Nanobody mutations at the surface of E. coli NrdI

A tryptophan, set in a stretch of chain whose backbone is open to hydrogen bonding, marked the site on the target, protein NrdI from Escherichia coli O7:K1. The binder was a 118-residue nanobody, numbered here sequentially along the chain rather than by an antibody scheme. All structures were modeled, so every binding effect is a prediction, not a measurement.

Target sequence: MSQLVYFSSSSENTQRFIERLGLPAVRIPLNERERIQVDEPYILIVPSYGGGGTTGAVPRQVIRFLNDEHNRALLRGVIASGNRNFGEAYGRAGDVIARKCGVPWLYRFELMGTQSDIENVRKGVTEFWQRQPQNA

Starting binder: EVQLVESGGGLVQPGGSLTLSCAASGSDFEIAVMAWYRQAPGKKRELVAGINLDGNQNYADSVKGRFTISRDNAKNSVYLQMNSLRAEDTAVYYCAVYPYYYGFKGHWGQGTLVTVSS

Folding the sequences together gives this model.
């Protein structure tokens, strides 16, 4: 079974993406004082903050979630959203997390994503968890 | 099509050491993450260790302090140094690689058997 963990700011763009995706997902709380732990390997879906730089790109709630060694040990990949108005650097939270945690940056999309993004992520998440050789 | 060839498996006594190697060839994409997984009989495949292009590593809790992953980017090769081996480390070990961007699919080797037994 695949697990998705996500964070969504008050803009709710990522929340709307998750709702359209139609896969089970666990939300990292917006309230910074709330903590959650997960108990299965997961893919993380997060928005990127800031103007395209690495500083401040990862939401504080996500940083706290990943600073828990238990949660970090279960991370398997990251998907990030951003805004193309920041150029080639959009979705920078994906790069930061992938580099820091040693996991692949699986996908990026803008804001709440297009229908193609939904289809690509749904298919890709399914394939990611199958762990099969390419030649079946 | 990328080809992955694992080597270095074998029979070893508890407390012993082995080094696993995996060489990737024929890749038409940049290999960003290289990882080792293992699967014991009757169990699900599990991550052992991963390493990205920057050298940042991750390890399963069960192997931290005993196993070390490393990579040689010029050879597209990844290594797993396994020390202080225990019976529960017995498994088929698989090499996997992932592209840097937009890659949900991992590419997997055929596996190499490690048996830890006295």
């Amino acid at each position: 079974m695949s697990q998705l963990v996500y964070f969504s700011s008050s803009s709710e763009n990522t929340q709307r993406f998750i709702e359209r995706l139609g896969l089970p997902a666990v939300r990292i709380p917006l309230n910074e004082r709330e903590r959650i732990q997960v108990d299965e390997p997961y893919i993380l879906i997060v928005p990127s903050y800031g103007g395209g730089g690495t500083t401040g790109a990862v939401p504080r709630q996500v940083i706290r979630f990943l600073n828990d060694e238990h949660n970090r040990a279960l991370l398997r990949g990251v998907i990030a959203s951003g805004n193309r108005n920041f150029g080639e650097a959009y979705g920078r939270a994906g790069d930061v997390i992938a580099r820091k945690c040693g996991v692949p940056w699986l996908y990026r999309f803008e804001l709440m994503g297009t229908q193609s993004d939904i289809e690509n992520v749904r298919k890709g998440v399914t394939e990611f968890w199958q762990r099969q050789p390419q030649n079946a | 099509e990328v080809q992955l060839v694992e080597s270095g498996g074998g029979l070893v006594q508890p407390g012993g050491s082995l080094t696993l190697s995996c060489a990737a060839s024929g890749s038409d994409f940049e290999i960003a993450v290289m990882a080792w997984y293992r699967q014991a009989p009757g169990k699900k495949r599990e991550l052992v260790a991963g390493i990205n292009l920057d050298g940042n590593q991750n390890y399963a809790d069960s192997v931290k302090g005993r196993f070390t992953i490393s990579r040689d980017n010029a050879k597209n090769s990844v290594y797993l140094q396994m020390n202080s081996l225990r019976a529960e480390d017995t498994a088929v070990y698989y090499c996997a690689v992932y592209p840097y961007y937009y890659g949900f699919k991992g590419h997997w080797g055929q596996g190499t058997l490690v048996t830890v037994s006295s």

Round 1 introduced D54E, Y102V and K105H into the starting design. In CDR2, D54 had formed a salt bridge with target R99. In CDR3, Y102 had paired backbones with target W105, rested against Y107 and R108, and hydrogen-bonded to R108, while binder K105 lay against target E127. Where these mutations were made, predicted affinity slipped. No reliable pose emerged, so the loss could not be traced to any one change.

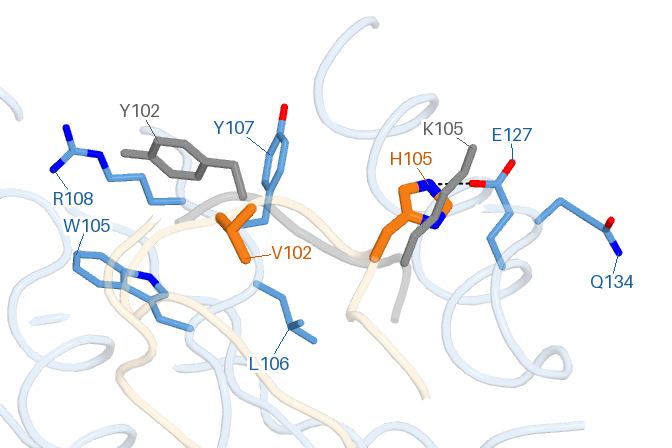
Y102V and K105H, with old side chains in gray and new ones in orange, are shown beside target W105, Y107, R108 and E127 in blue. Here and below, any dashes link polar atoms that lie close in one sampled model; a bond that most other predictions lack is treated as absent in the text.

Round 2 tried Y101V, Y102L and K105H, again on the starting design. Binder Y101 had leaned on target W105, and the other two residues had the contacts just described. This form of the binder was predicted to grip the target less tightly. Its placement was also uncertain. Both rounds had replaced binder Y102 and K105, which made those changes suspects without isolating either.

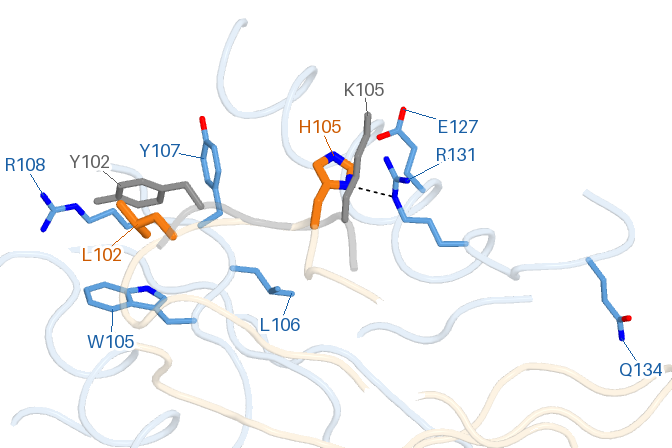
Y102L and K105H are shown with target W105, Y107, R108 and E127.

Round 3 made the single mutation V33I in CDR1, where the valine had sat against target V103 and P104. It was worth a look, because one added carbon impaired modeled binding. There was no dependable pose to show why. Possibly the longer beta-branched side chain was the wrong shape for this spot.

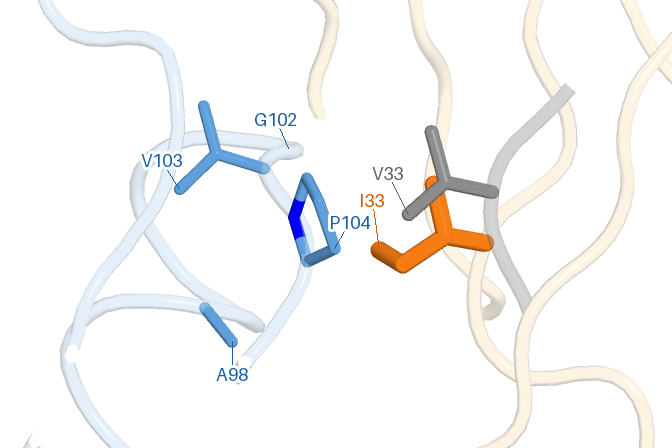
V33I is shown near target A98, G102, V103 and P104.

Round 4 tested F104W. The binder's phenylalanine had nestled among target I79, L106, Y107, V121, G124 and V125, a largely hydrophobic pocket. Per the model, the mutation probably impaired recognition of the target. The complex could not be placed with confidence, but the larger indole ring may have been a poor fit. The starting design remained the current lead.

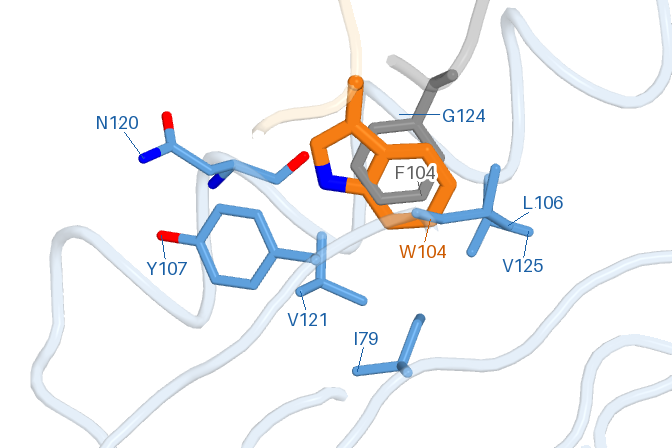
F104W is shown among target I79, L106, Y107, V121, G124 and V125.

Round 5 combined V33Y, N58R and Y101G. Binder V33 had touched target V103 and P104, binder N58 had hydrogen-bonded to the backbone of target C101 and G102, and binder Y101 had rested on target W105. The mutant was classed as affinity-enhancing in the prediction and became the current lead.

Y33 kept the valine's contacts and added packing and a hydrogen bond to the backbone of target G102, so size alone was unlikely to explain the V33I result. R58 reached the backbone of target A73 and L75, despite the nearby positive charge of target R76. G101 only grazed target W105, but new backbone bonds joined binder G103 to target W105 and binder F104 to target L106. Better bonding to the target's main chain plausibly outweighed losses such as the bond from binder Y102 to target R108, though no single mutation could be credited.

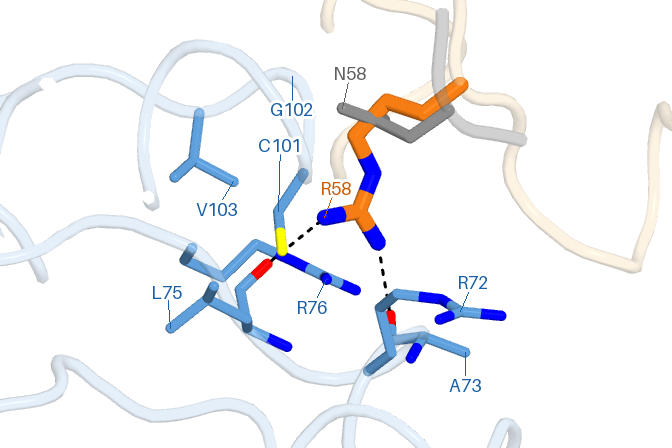
N58R is shown with target A73, L75, R76, C101 and G102.

Round 6 made K105P, at a lysine that no longer had a stable contact with the target. With proline there, computed affinity was about preserved, and the mutation was not kept. P105 brushed target E127. Binder G101 gained a backbone bond with target R108 while binder G103 lost its bond with target W105, perhaps an even trade.

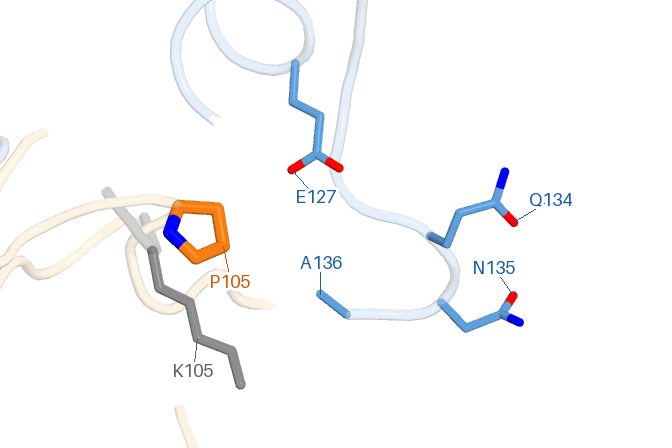
K105P is shown near target E127, Q134, N135 and A136.

Round 7 brought in D28S, N52S and D54A. Binder D28 had made no lasting contact, N52 had hydrogen-bonded to the backbone of target R99, and D54 had formed the salt bridge to that arginine. This form was predicted to grip the target more tightly, and all three mutations were carried forward.

S28 still had no regular partner. S52 kept the hydrogen bond and also settled against target R99, which A54 only skimmed, and binder N56 came to rest on target K100. Smaller side chains may have let CDR2 sit closer to this helix. The salt bridge appeared dispensable, at least in this combination.

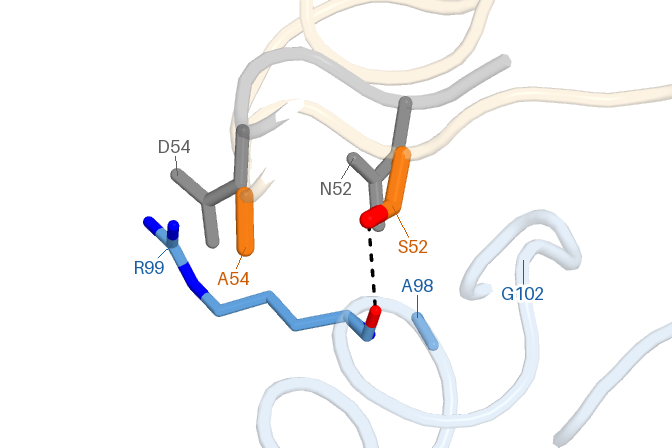
N52S and D54A are shown beside target A98, R99 and G102.

Round 8 tested I31Y, Y100P and G103A. Binder I31 had lacked a steady partner, Y100 had by now only glancing contact with target R99, and binder G103 had paired backbones with target W105 and L106. The set deserved a look because it weakened predicted binding. Neither Y31 nor P100 engaged the target consistently, while A103 retained the pairing. Binder Y33 moved its hydrogen bond from target G102 to the backbone of A98 and R99. Proline or alanine might have constrained CDR3 unfavorably, but their effects were not separated.

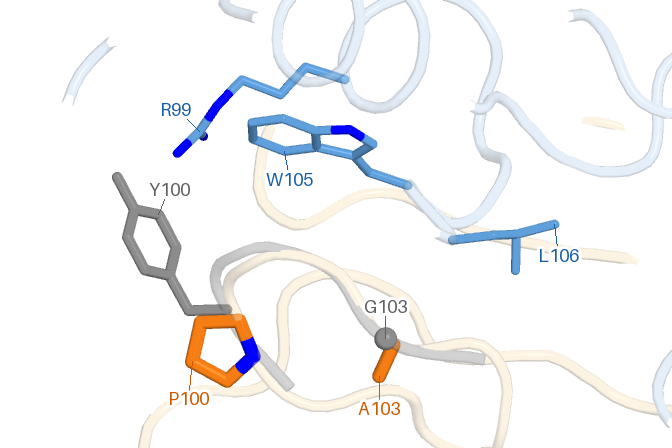
G103A and Y100P are shown with target R99, W105 and L106.

Round 9 changed the same backbone-pairing glycine alone, with G103Y. According to the model, this probably impaired recognition. The tyrosine kept the backbone bonds and lay against target P104, L106 and F128, but the pose shifted and binder Y33 lost its hold on target G102 and V103. The added bulk seemed to buy local contacts at the expense of the fit elsewhere.

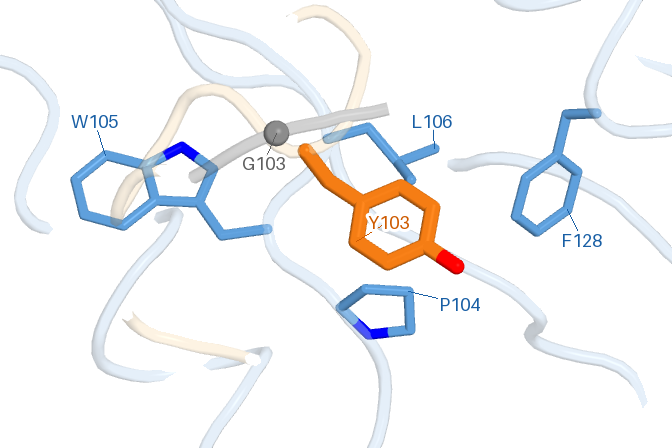
G103Y is shown with target P104, W105, L106 and F128.

Round 10 made F104L, replacing the ring that occupied the pocket around target I79, L106 and V125. The prediction classed this mutant as strongly affinity-reducing. No trustworthy pose was found. Since leucine and tryptophan had both fared worse, the pocket probably required the size and flat shape of phenylalanine as well as its hydrophobicity.

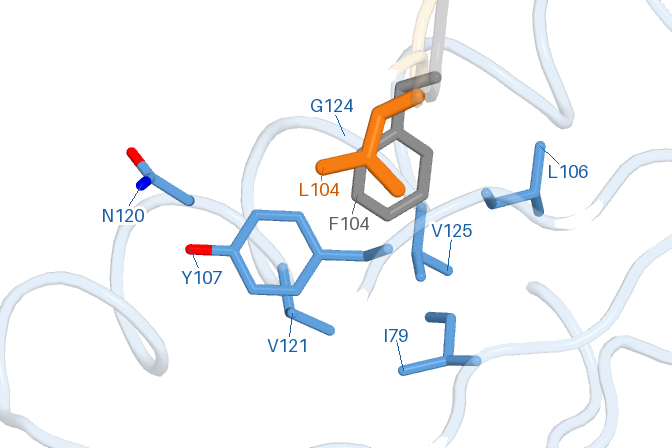
F104L is shown among target I79, L106, Y107, V121, G124 and V125.

Round 11 introduced G106I at a CDR3 glycine with no persistent target contact. With this mutation, predicted affinity climbed sharply, and the design became the current lead.

I106 itself only grazed target R131. Elsewhere, framework L47 paired backbones with that arginine, binder L53 met target R99, and binder Y100 hydrogen-bonded to target D95, while binder L47 and R58 gave up some earlier contacts. The isoleucine's own contact did not explain so large a gain. It may have steadied the base of CDR3 and adjusted how the nanobody sat.

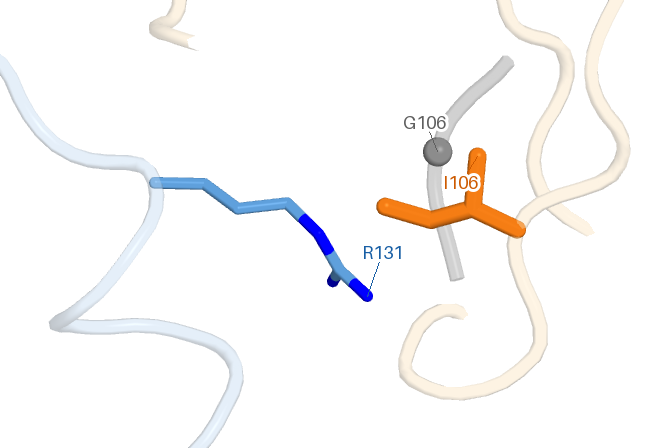
G106I is shown beside target R131.

Round 12 combined A54D, Y100K and Y102D. Binder A54 had rested on target R99. Binder Y100 had hydrogen-bonded to target R92 and D95 and leaned on W105, and binder Y102 had bonded to target Y90 while lying against Y107 and R108. This form was expected to grip the target about as tightly, and the current lead stood.

D54 and K100 formed salt bridges with target R99 and D95, respectively. However, the new lysine also sat near the like charge of target R99, and binder D102 made only faint contacts. The charge pairs may have just offset that repulsion and the lost aromatic contacts.

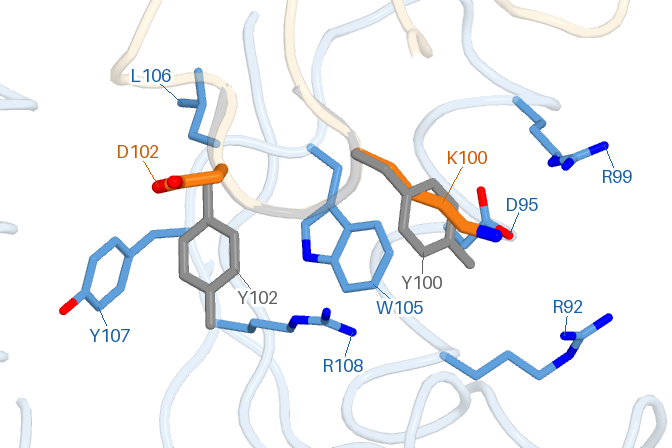
Y100K and Y102D are shown with target R92, D95, R99, W105, Y107 and R108.

Round 13 tried Y33M, Y98I and F104V. Binder Y33 had covered target G102 through P104, binder Y98 had touched target P104, and binder F104 had filled the hydrophobic pocket. The combination was notable because it severely impaired modeled binding. It gave no reliable pose. Losing the phenylalanine was a likely contributor, given rounds 4 and 10, although two other rings went with it.

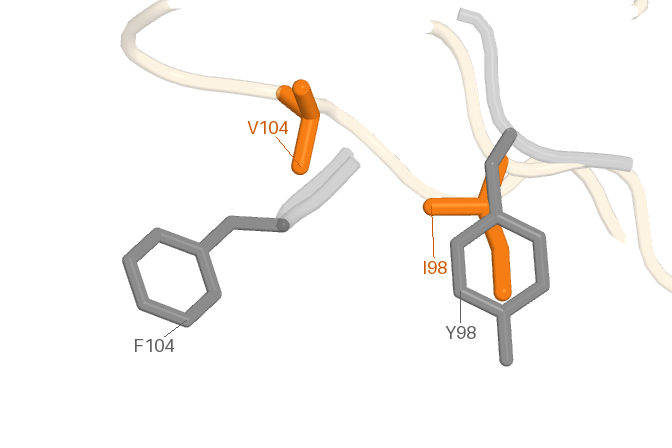
F104V and Y98I are shown with the old binder laid onto the new pose, where no target residue is close enough to be drawn.

Round 14 made R58N, G101Y and Y102N. Binder R58 had hydrogen-bonded to the backbone of target R72, L75 and C101, binder G101 had paired backbones with target R108, and binder Y102 had engaged target Y90, Y107 and R108. Per the model, recognition probably suffered greatly.

N58 merely lay against target G102. Y101 rested on target W105 and R108 and paired backbones with Y107 instead, while binder N102 scarcely reached the target. Framework Y37, L47 and W108 lost their contacts with target R131, though binder R45 moved in. The result suggested that the replaced residues mattered as a group, without showing which mattered most.

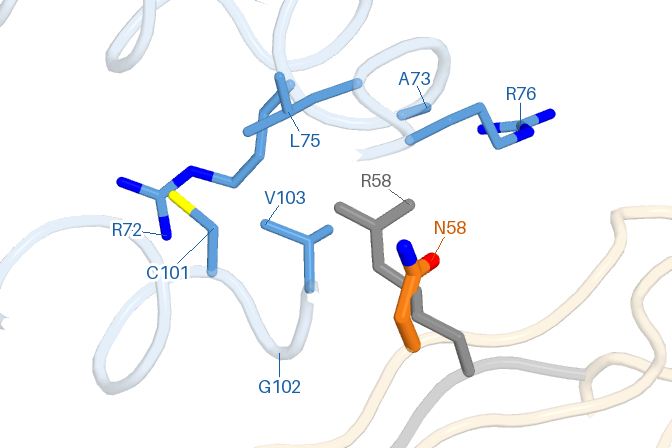
R58N is shown with target R72, L75, R76, C101 and G102.

The best design overall came from round 11 and carried D28S, V33Y, N52S, D54A, N58R, Y101G and G106I. It was predicted to bind far better than the start, with a confidently modeled interface.

Final binder: EVQLVESGGGLVQPGGSLTLSCAASGSSFEIAYMAWYRQAPGKKRELVAGISLAGNQRYADSVKGRFTISRDNAKNSVYLQMNSLRAEDTAVYYCAVYPYGYGFKIHWGQGTLVTVSS

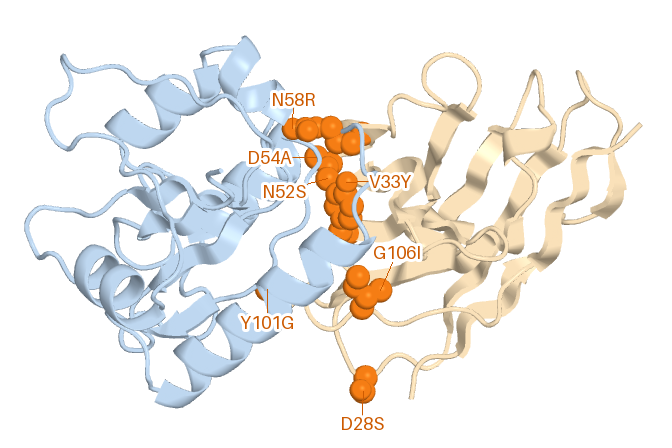
The whole final complex is shown with the target in pale blue, the binder in pale orange and the side chains that differ from the start as orange spheres.

Overall, the predictions favored a binder whose CDR3 paired its backbone with target W105, L106 and R108 and put phenylalanine 104 into the hydrophobic pocket. They favored glycine at binder position 103 and isoleucine at 106, the latter probably acting indirectly. With less certainty, because these changed in groups, they favored tyrosine at 33 and arginine at 58 to reach the target's backbone, glycine at 101, and small residues at 52 and 54 beside target R99. Binder tyrosines 98, 100 and 102 supplied further packing, although a set with charged replacements at the last two came out about even. The changes to avoid were replacing binder F104 with either a larger ring or an aliphatic side chain, adding bulk at 103, and placing isoleucine at 33.